# Side-chain swaps in a minibinder against a hemerythrin domain protein

The target is a hemerythrin HHE cation binding domain-containing protein from Paenibacillus.

Target sequence: MERGKDRFLNAARPSDLVVMLERMRDEHLKMKQTIAELEAAVERADRMPDVLTVAHEMRRIKQPLIAYMNELERHATWEEKELQPLLDDYFFNKHAPKIKDSIWAMEKDHQLGTASLETFLQRLDEFGLRPHAAAVAEAVGCFMQGCGLLKKHFRLEEEVIMPLVEQMLNDSDADGHSKRK

Starting binder sequence: SDFLKNPSPELREEIVDWLKRLADIVKKYMKKDPGTGEEIKAIFERKFKQLSPYLTPEQVKEVEDYFNQ

This is the structural model for those sequences.
């Protein structure tokens, strides 16, 4: 009874899977909105005419960005501890371990985005009162690269992981599916 | 409080798509297992209420029409 498909039918109810999809969607929507707000703030700061003002406004982004990165870490931890075991258990006897390993290795790549954002924070701490224009541009580059990598990470999860959870729901009933998206 | 603040048009479309996905799941289970269907319907109704303030009136109607077809 502890086989992946049998465990899905016996251990995880359809409404529990829907709550899991809801949590993924809610957290992704919120994190996408927050990173768009942070991008807009960095872009506004970068457009200031005076380098002292640019540096001052970018330092104001530090605490919101740290809070965002903490939320991102909590989201990733939930995925690793709750979502990944469920997918592993369900897809075990479908030879999906290789696909799963590839998918979760790509999910680990959110660390690349986080590393770029951490570099941005380090550059802010190194600015001093009058940072050189090249140092500001480099920091902005790190920030934008980090945001881009995180947006790609969310897209990959939504395009690959969420459909797997939806497949689990559909496998309890072979009525078909939407091919949209 | 606010779950979202001012979602982009793309984010609004993602919300519409998600609500339609939930509606499909509700309809499926209402036919096969009405008890489970009612549980999932409660999730859809709560989520739709939560997210509808971030949608245009046309998008709200689109989701309503989709659920009722």

All structures and binding outcomes here are computed, not measured.

## Trial 1

Introduced into the starting binder, Leu22→Arg sharply impairs predicted binding. Leu22, in helix 1, only grazes target Val18, whereas arginine meets target Leu21 and forms a salt bridge with target Glu22. However, binder Trp18 loses target Leu21, among other lost contacts, suggesting that arginine disturbs neighboring packing. The starting design remains the current lead.

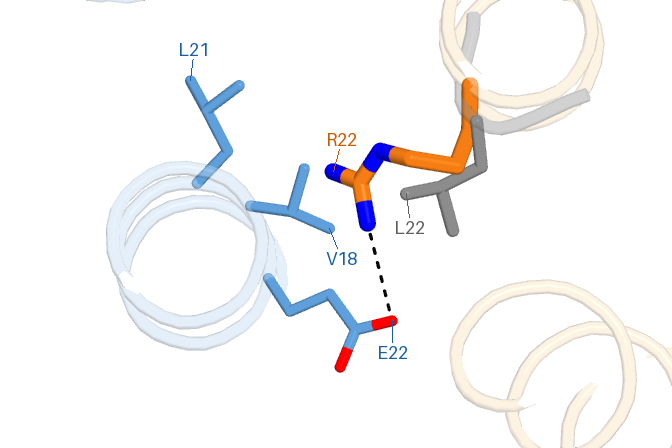
Leu22→Arg beside target Val18, Leu21 and Glu22, with the old side chain gray, the new one orange and target residues blue. The close-ups each come from a single predicted structure, whose polar contacts are dashed; some don't hold up in repeat predictions, and the text doesn't count them.

## Trial 2

In the modelled complex, Ile40→Leu is an affinity-reducing swap. This helix 2 position keeps target Ser15 and Val18 and adds Pro14, but binder Phe3 and Tyr29 lose contacts, and binder Arg21 approaches the like-charged target Arg25. Isoleucine's branching may seat the binder better.

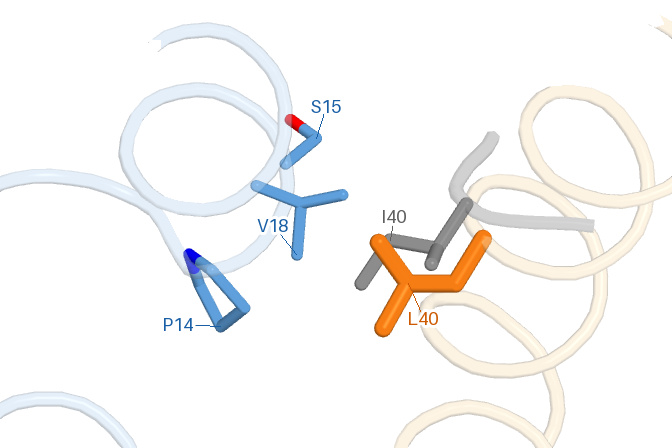
Ile40→Leu beside target Pro14, Ser15 and Val18.

## Trial 3

With Lys28→Tyr, the binder is predicted to rank far below the current lead. Lys28, in helix 1, hydrogen-bonds to target Asn170. The variant cannot be placed reliably, so a poor fit for the rigid, uncharged ring is only an inference.

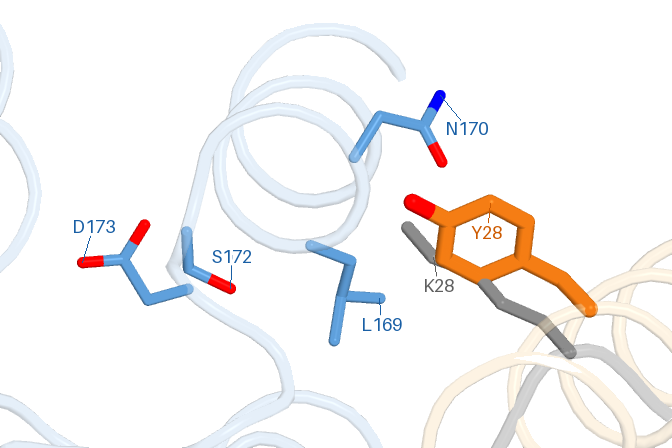
Lys28→Tyr near target Leu169, Asn170, Ser172 and Asp173.

## Trial 4

Leu11→Tyr is expected to make the design bind much worse. Both side chains reach from helix 1 to target Leu29, Lys32 and Gln33. Yet binder Ile15 loses target Leu29, and binder Lys32 loses its salt bridge to target Asp173, suggesting that the larger ring shifts the helix.

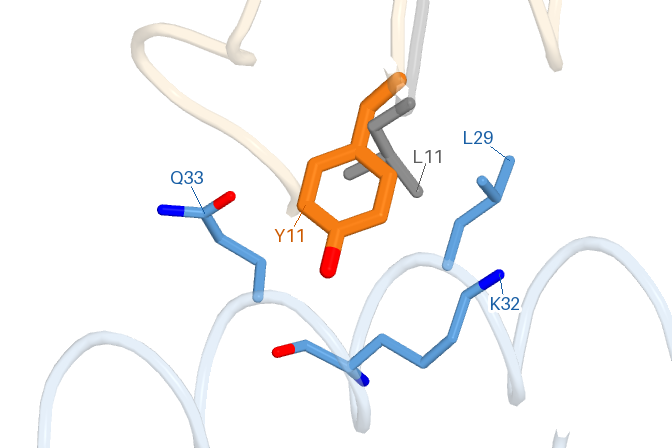
Leu11→Tyr beside target Leu29, Lys32 and Gln33.

## Trial 5

For the Pro53→Lys variant, predicted affinity improves. Neither residue holds a contact with the target, although binder Glu39 gains a salt bridge to target Arg13 while binder Phe3 and Tyr29 lose contacts. Replacing proline may let helix 2 settle differently. This variant becomes the current lead.

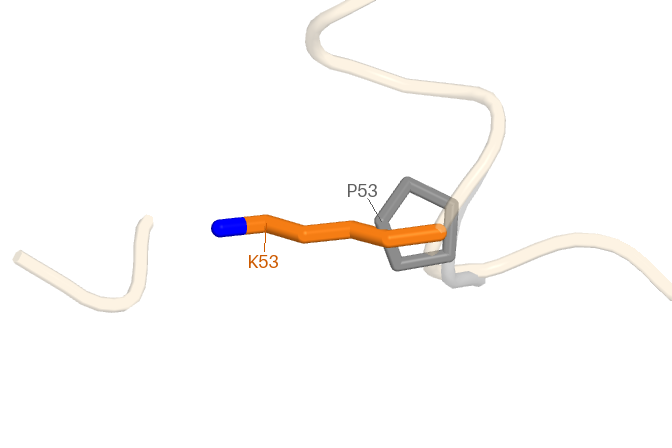
Pro53→Lys, with no target residue close enough to show.

## Trial 6

Modelled against the target, Lys28→Arg brings essentially no change in affinity. Arginine preserves the hydrogen bond to target Asn170. Considered alongside tyrosine, this suggests that the position suits a flexible, positive side chain. Lys28 stays.

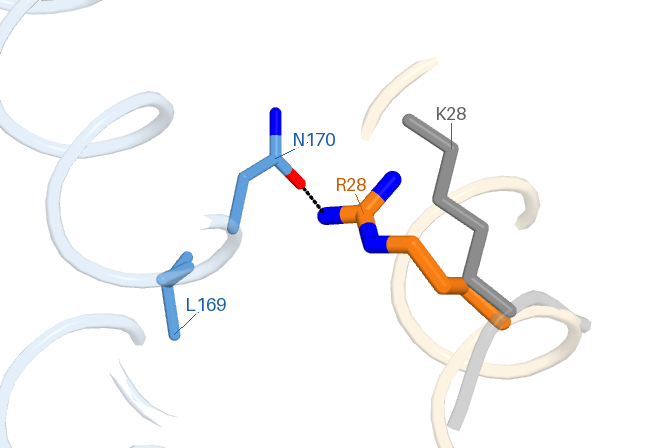
Lys28→Arg beside target Leu169 and Asn170.

## Trial 7

Introduced together, Pro9→Glu, Ile25→Arg, Ile40→Leu and Asn68→Ala severely impair predicted binding. No dependable complex emerges. In the current lead, Pro9 and Asn68 lack lasting target contacts, while Ile25 rests against target Leu169. A charge at that nonpolar contact may compound the cost seen earlier for binder Leu40, but the effects cannot be separated.

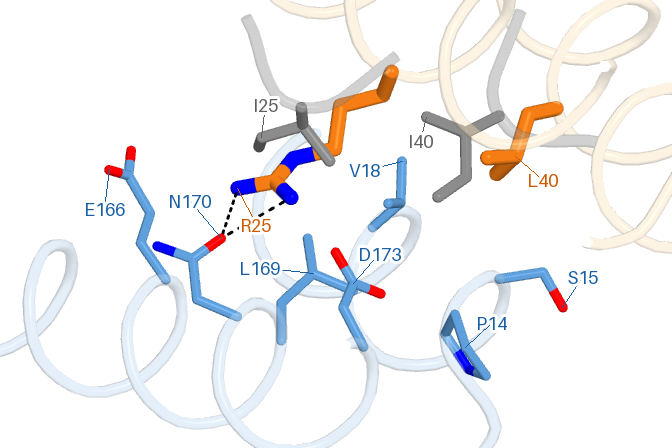
Ile25→Arg and Ile40→Leu near target Pro14, Val18 and Leu169.

## Trial 8

In the modelled complex, Phe48→Tyr is an affinity-enhancing swap. Neither ring, in helix 2, consistently touches the target. Binder Tyr29 regains a hydrogen bond to target Ser172, while binder Glu39 loses its bridge to target Arg13, so the hydroxyl's benefit appears indirect. Tyr48 joins Lys53 in the current lead.

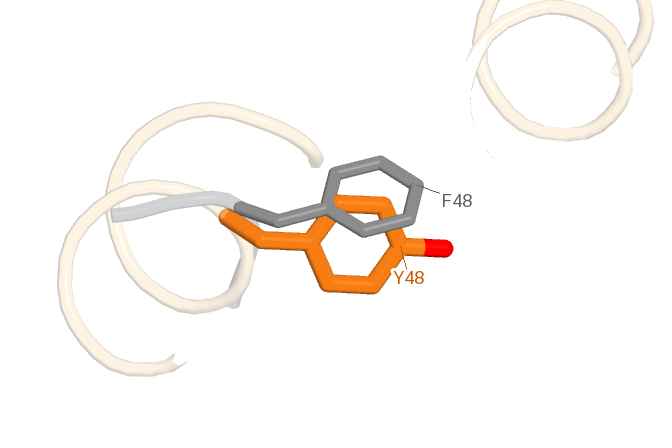
Phe48→Tyr, with no target residue close enough to show.

## Trial 9

With Ala42→Pro, the binder is predicted to rank alongside the current lead. Neither residue engages the target steadily. Proline usually strains helices, and the contacts do not explain why helix 2 tolerates it. Ala42 stays.

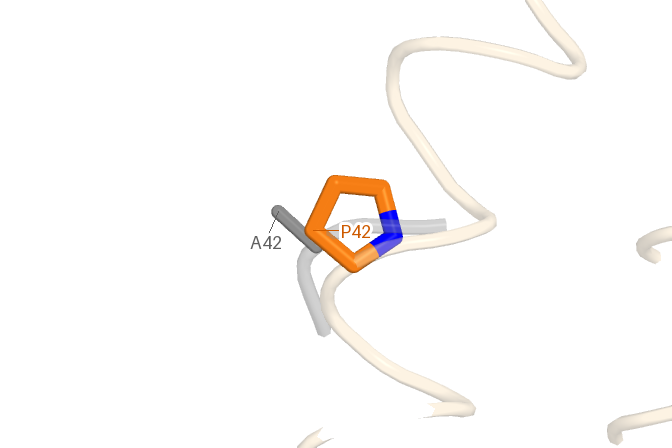
Ala42→Pro, with no target residue close enough to show.

## Trial 10

Leu11→Gln is expected to leave binding much the same. Leucine's packing gives way to a hydrogen bond with the backbone of target Leu29, and the backbone of binder Lys5 bonds to target Gln33. Slimmer than tyrosine, glutamine may trade packing for polar contacts without crowding. Leu11 stays.

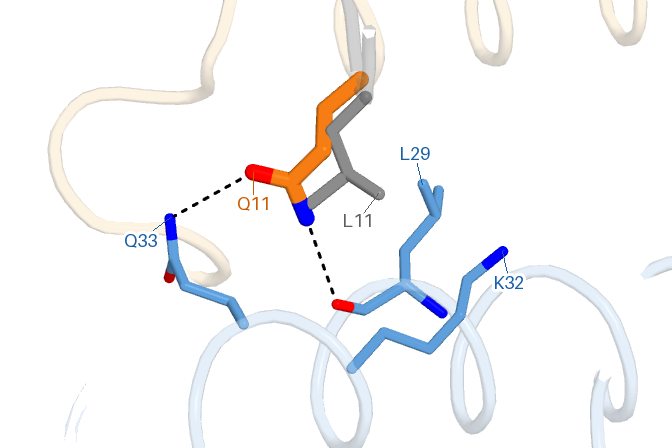
Leu11→Gln beside target Leu29, Lys32 and Gln33.

## Trial 11

For the Gln50→Ala variant, predicted affinity declines steeply. Neither residue, in helix 2, makes a persistent target contact, but binder Phe3 loses its packing against target Asp26. Glutamine may support that part of the interface indirectly.

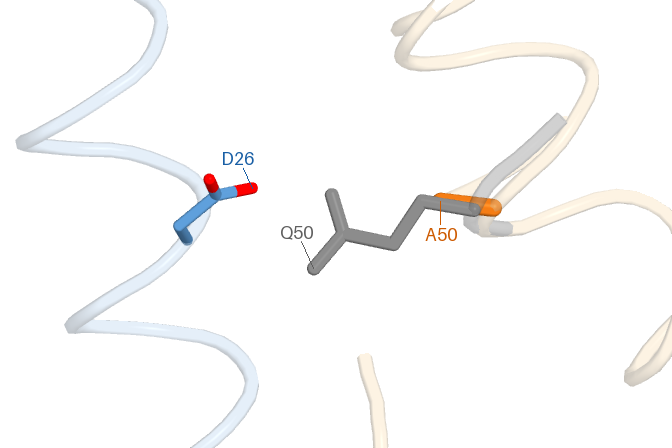
Gln50→Ala near target Asp26.

## Trial 12

Modelled against the target, the binder swap Lys32→Phe gives about the same affinity. Both side chains lie against target Asp173, suggesting that this helix 1 contact does not require a positive charge. The swap is not kept.

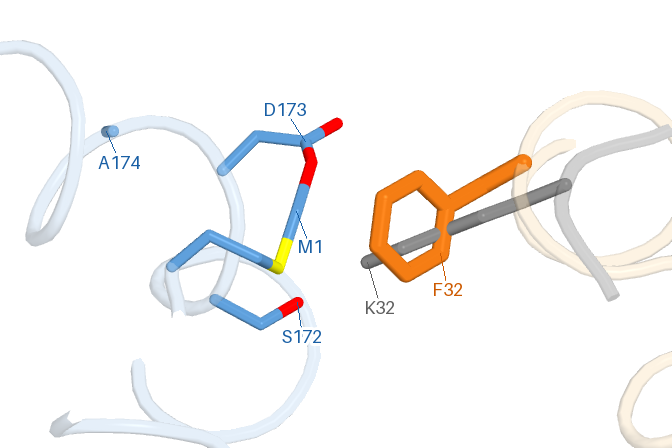
Binder Lys32→Phe near target Ser172, Asp173 and Ala174.

## Trial 13

Introduced into the current lead, Lys47→Asp greatly impairs predicted binding. Lys47, in helix 2, forms salt bridges with target Glu22 and Asp26. The variant has no trustworthy placement, plausibly because aspartate faces this acidic pair with a repelling charge.

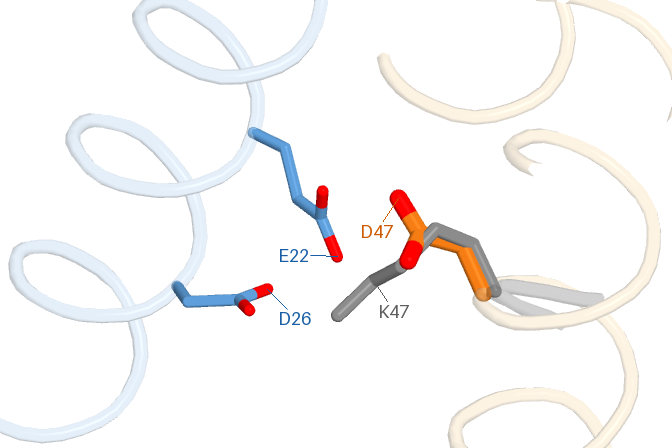
Lys47→Asp overlaid on the earlier design's pose, beside target Glu22 and Asp26.

## Trial 14

In the modelled complex, Pro7→Val, Leu11→Gln, Ile25→Tyr and Arg46→Lys together reduce affinity. Binder loop position 7 still skims target Gln33, binder Gln11 bonds to the backbone of target Leu29, and binder Tyr25 leans on target Leu169. Binder Lys46 lacks arginine's salt bridge to target Glu22. Its shorter reach may contribute, though this trial does not isolate it.

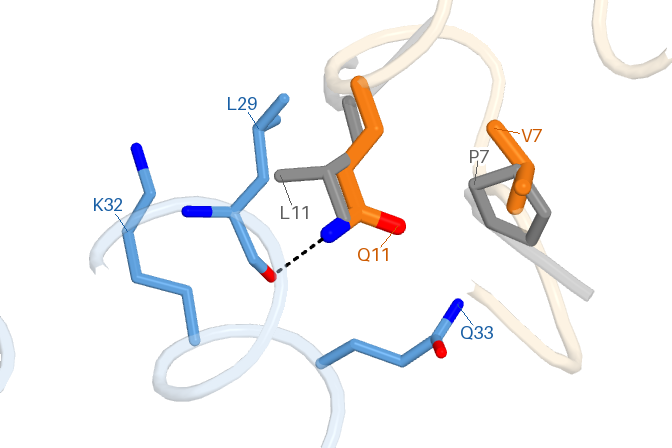
Leu11→Gln and Pro7→Val near target Leu29, Lys32 and Gln33.

## Trial 15

With Lys5→Leu, the binder is predicted to rank about level with the current lead. This loop position gives up its salt bridge to target Glu37, while binder Glu39 gains one to target Arg13, perhaps compensating. Lys5 stays.

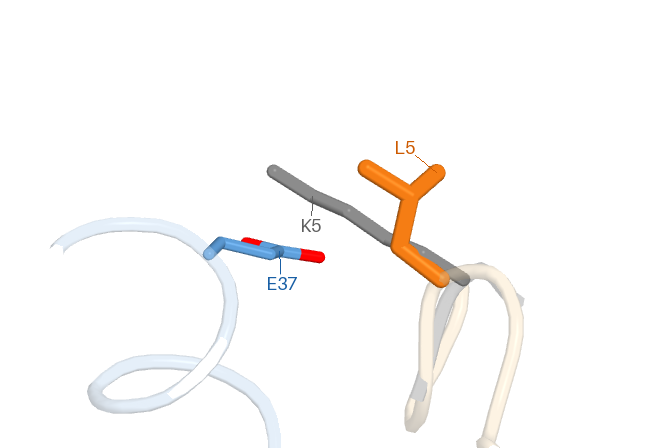
Lys5→Leu beside target Glu37.

## Trial 16

Together, Phe3→Leu, Lys5→Asn, Tyr29→Asn and Lys32→His are expected to make the design bind better. In the binder's loop, Leu3 keeps target Asp26 but loses target Lys30, and Asn5 exchanges the bridge to target Glu37 for a backbone hydrogen bond to target Gln33.

In binder helix 1, Asn29 replaces contacts to target Pro14, Leu169 and Ser172 with a hydrogen bond to target Asp173, against which binder His32 still packs. Polar partners may suit that carboxylate, but no single swap can be credited. All four enter the current lead.

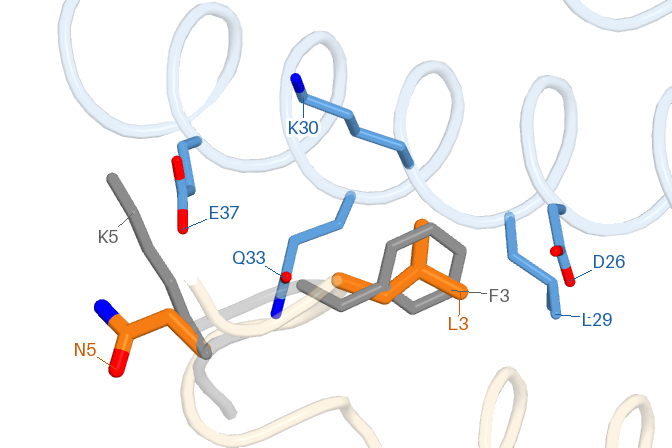
Phe3→Leu and Lys5→Asn near target Asp26, Lys30, Gln33 and Glu37.

## Trial 17

For the Gln50→Asn variant, predicted affinity falls sharply. Glutamine's faint contact with target Asp26 disappears, along with binder Asn5's bond to target Gln33 and binder Glu14's packing against target Lys32. Asparagine keeps the amide but, like alanine, is shorter, suggesting that reach matters.

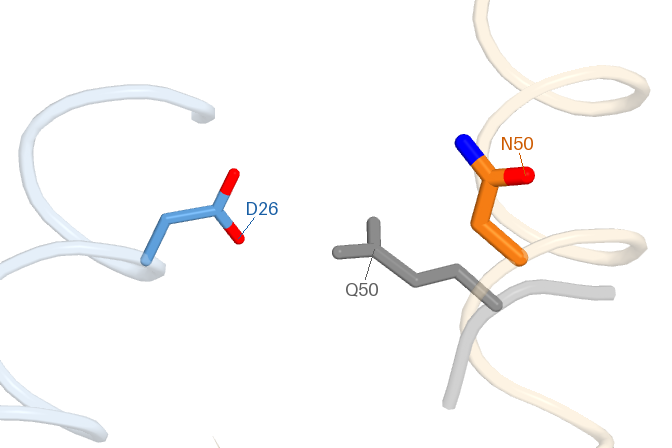
Gln50→Asn near target Asp26.

## Trial 18

Modelled together, Arg21→Gln, Lys28→Glu, Asn29→Glu and Glu39→Leu bring a large loss in affinity. The variant's position on the target is uncertain. In the current lead, Arg21 touches target Met162 and pairs with target Glu166, while Asn29 and Glu39 hydrogen-bond to target Asp173 and Ser15, respectively. Removing these partners and adding negative charges near an acidic helix probably explains the combined loss.

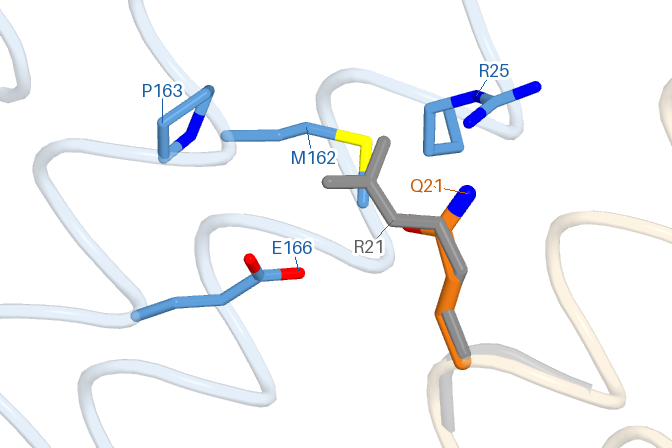
Arg21→Gln overlaid on the earlier design's pose, near target Arg25, Met162 and Glu166.

## What this target wants

The best design comes from trial 16 and is predicted to bind far better than the start. It carries Phe3→Leu, Lys5→Asn, Tyr29→Asn, Lys32→His, Phe48→Tyr and Pro53→Lys.

Final binder sequence: SDLLNNPSPELREEIVDWLKRLADIVKKNMKHDPGTGEEIKAIFERKYKQLSKYLTPEQVKEVEDYFNQ

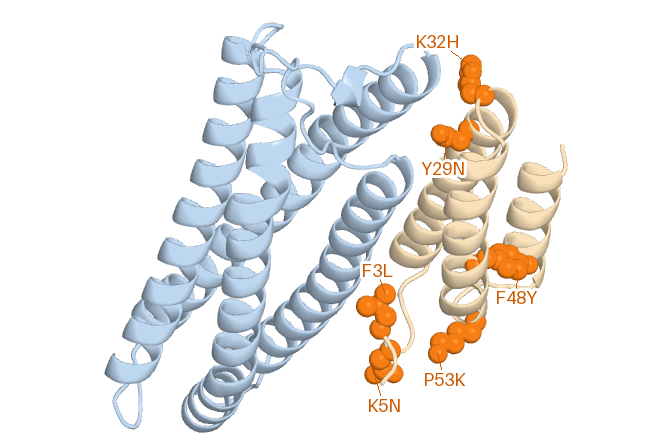
The final complex, with the target pale blue, the binder pale orange and side chains that differ from the start as orange spheres.

The predictions favor nonpolar packing along the target's helices. Binder Leu4, Leu11 and Ile15 gather around target Leu29, and binder Trp18 spans target Leu21, Glu22, Arg25 and Met162. Binder Ile25 meets target Leu169, while binder Ile40 and Ile43 cover target Val18.

They also favor long, positive side chains opposite acidic ones: binder Arg46 and Lys47 at the target's Glu22 and Asp26 patch, and binder Arg21 at target Glu166. Binder Glu14 pairs with target Lys32, and polar binder Asn29 and Glu39 bond to target Asp173 and Ser15. Despite little or no direct contact, Tyr48, Gln50 and Lys53 are preferred in binder helix 2.

The predictions argue against arginine at binder position 22, tyrosine at 11 or 28, leucine at 40, aspartate at 47 and a shorter side chain at 50.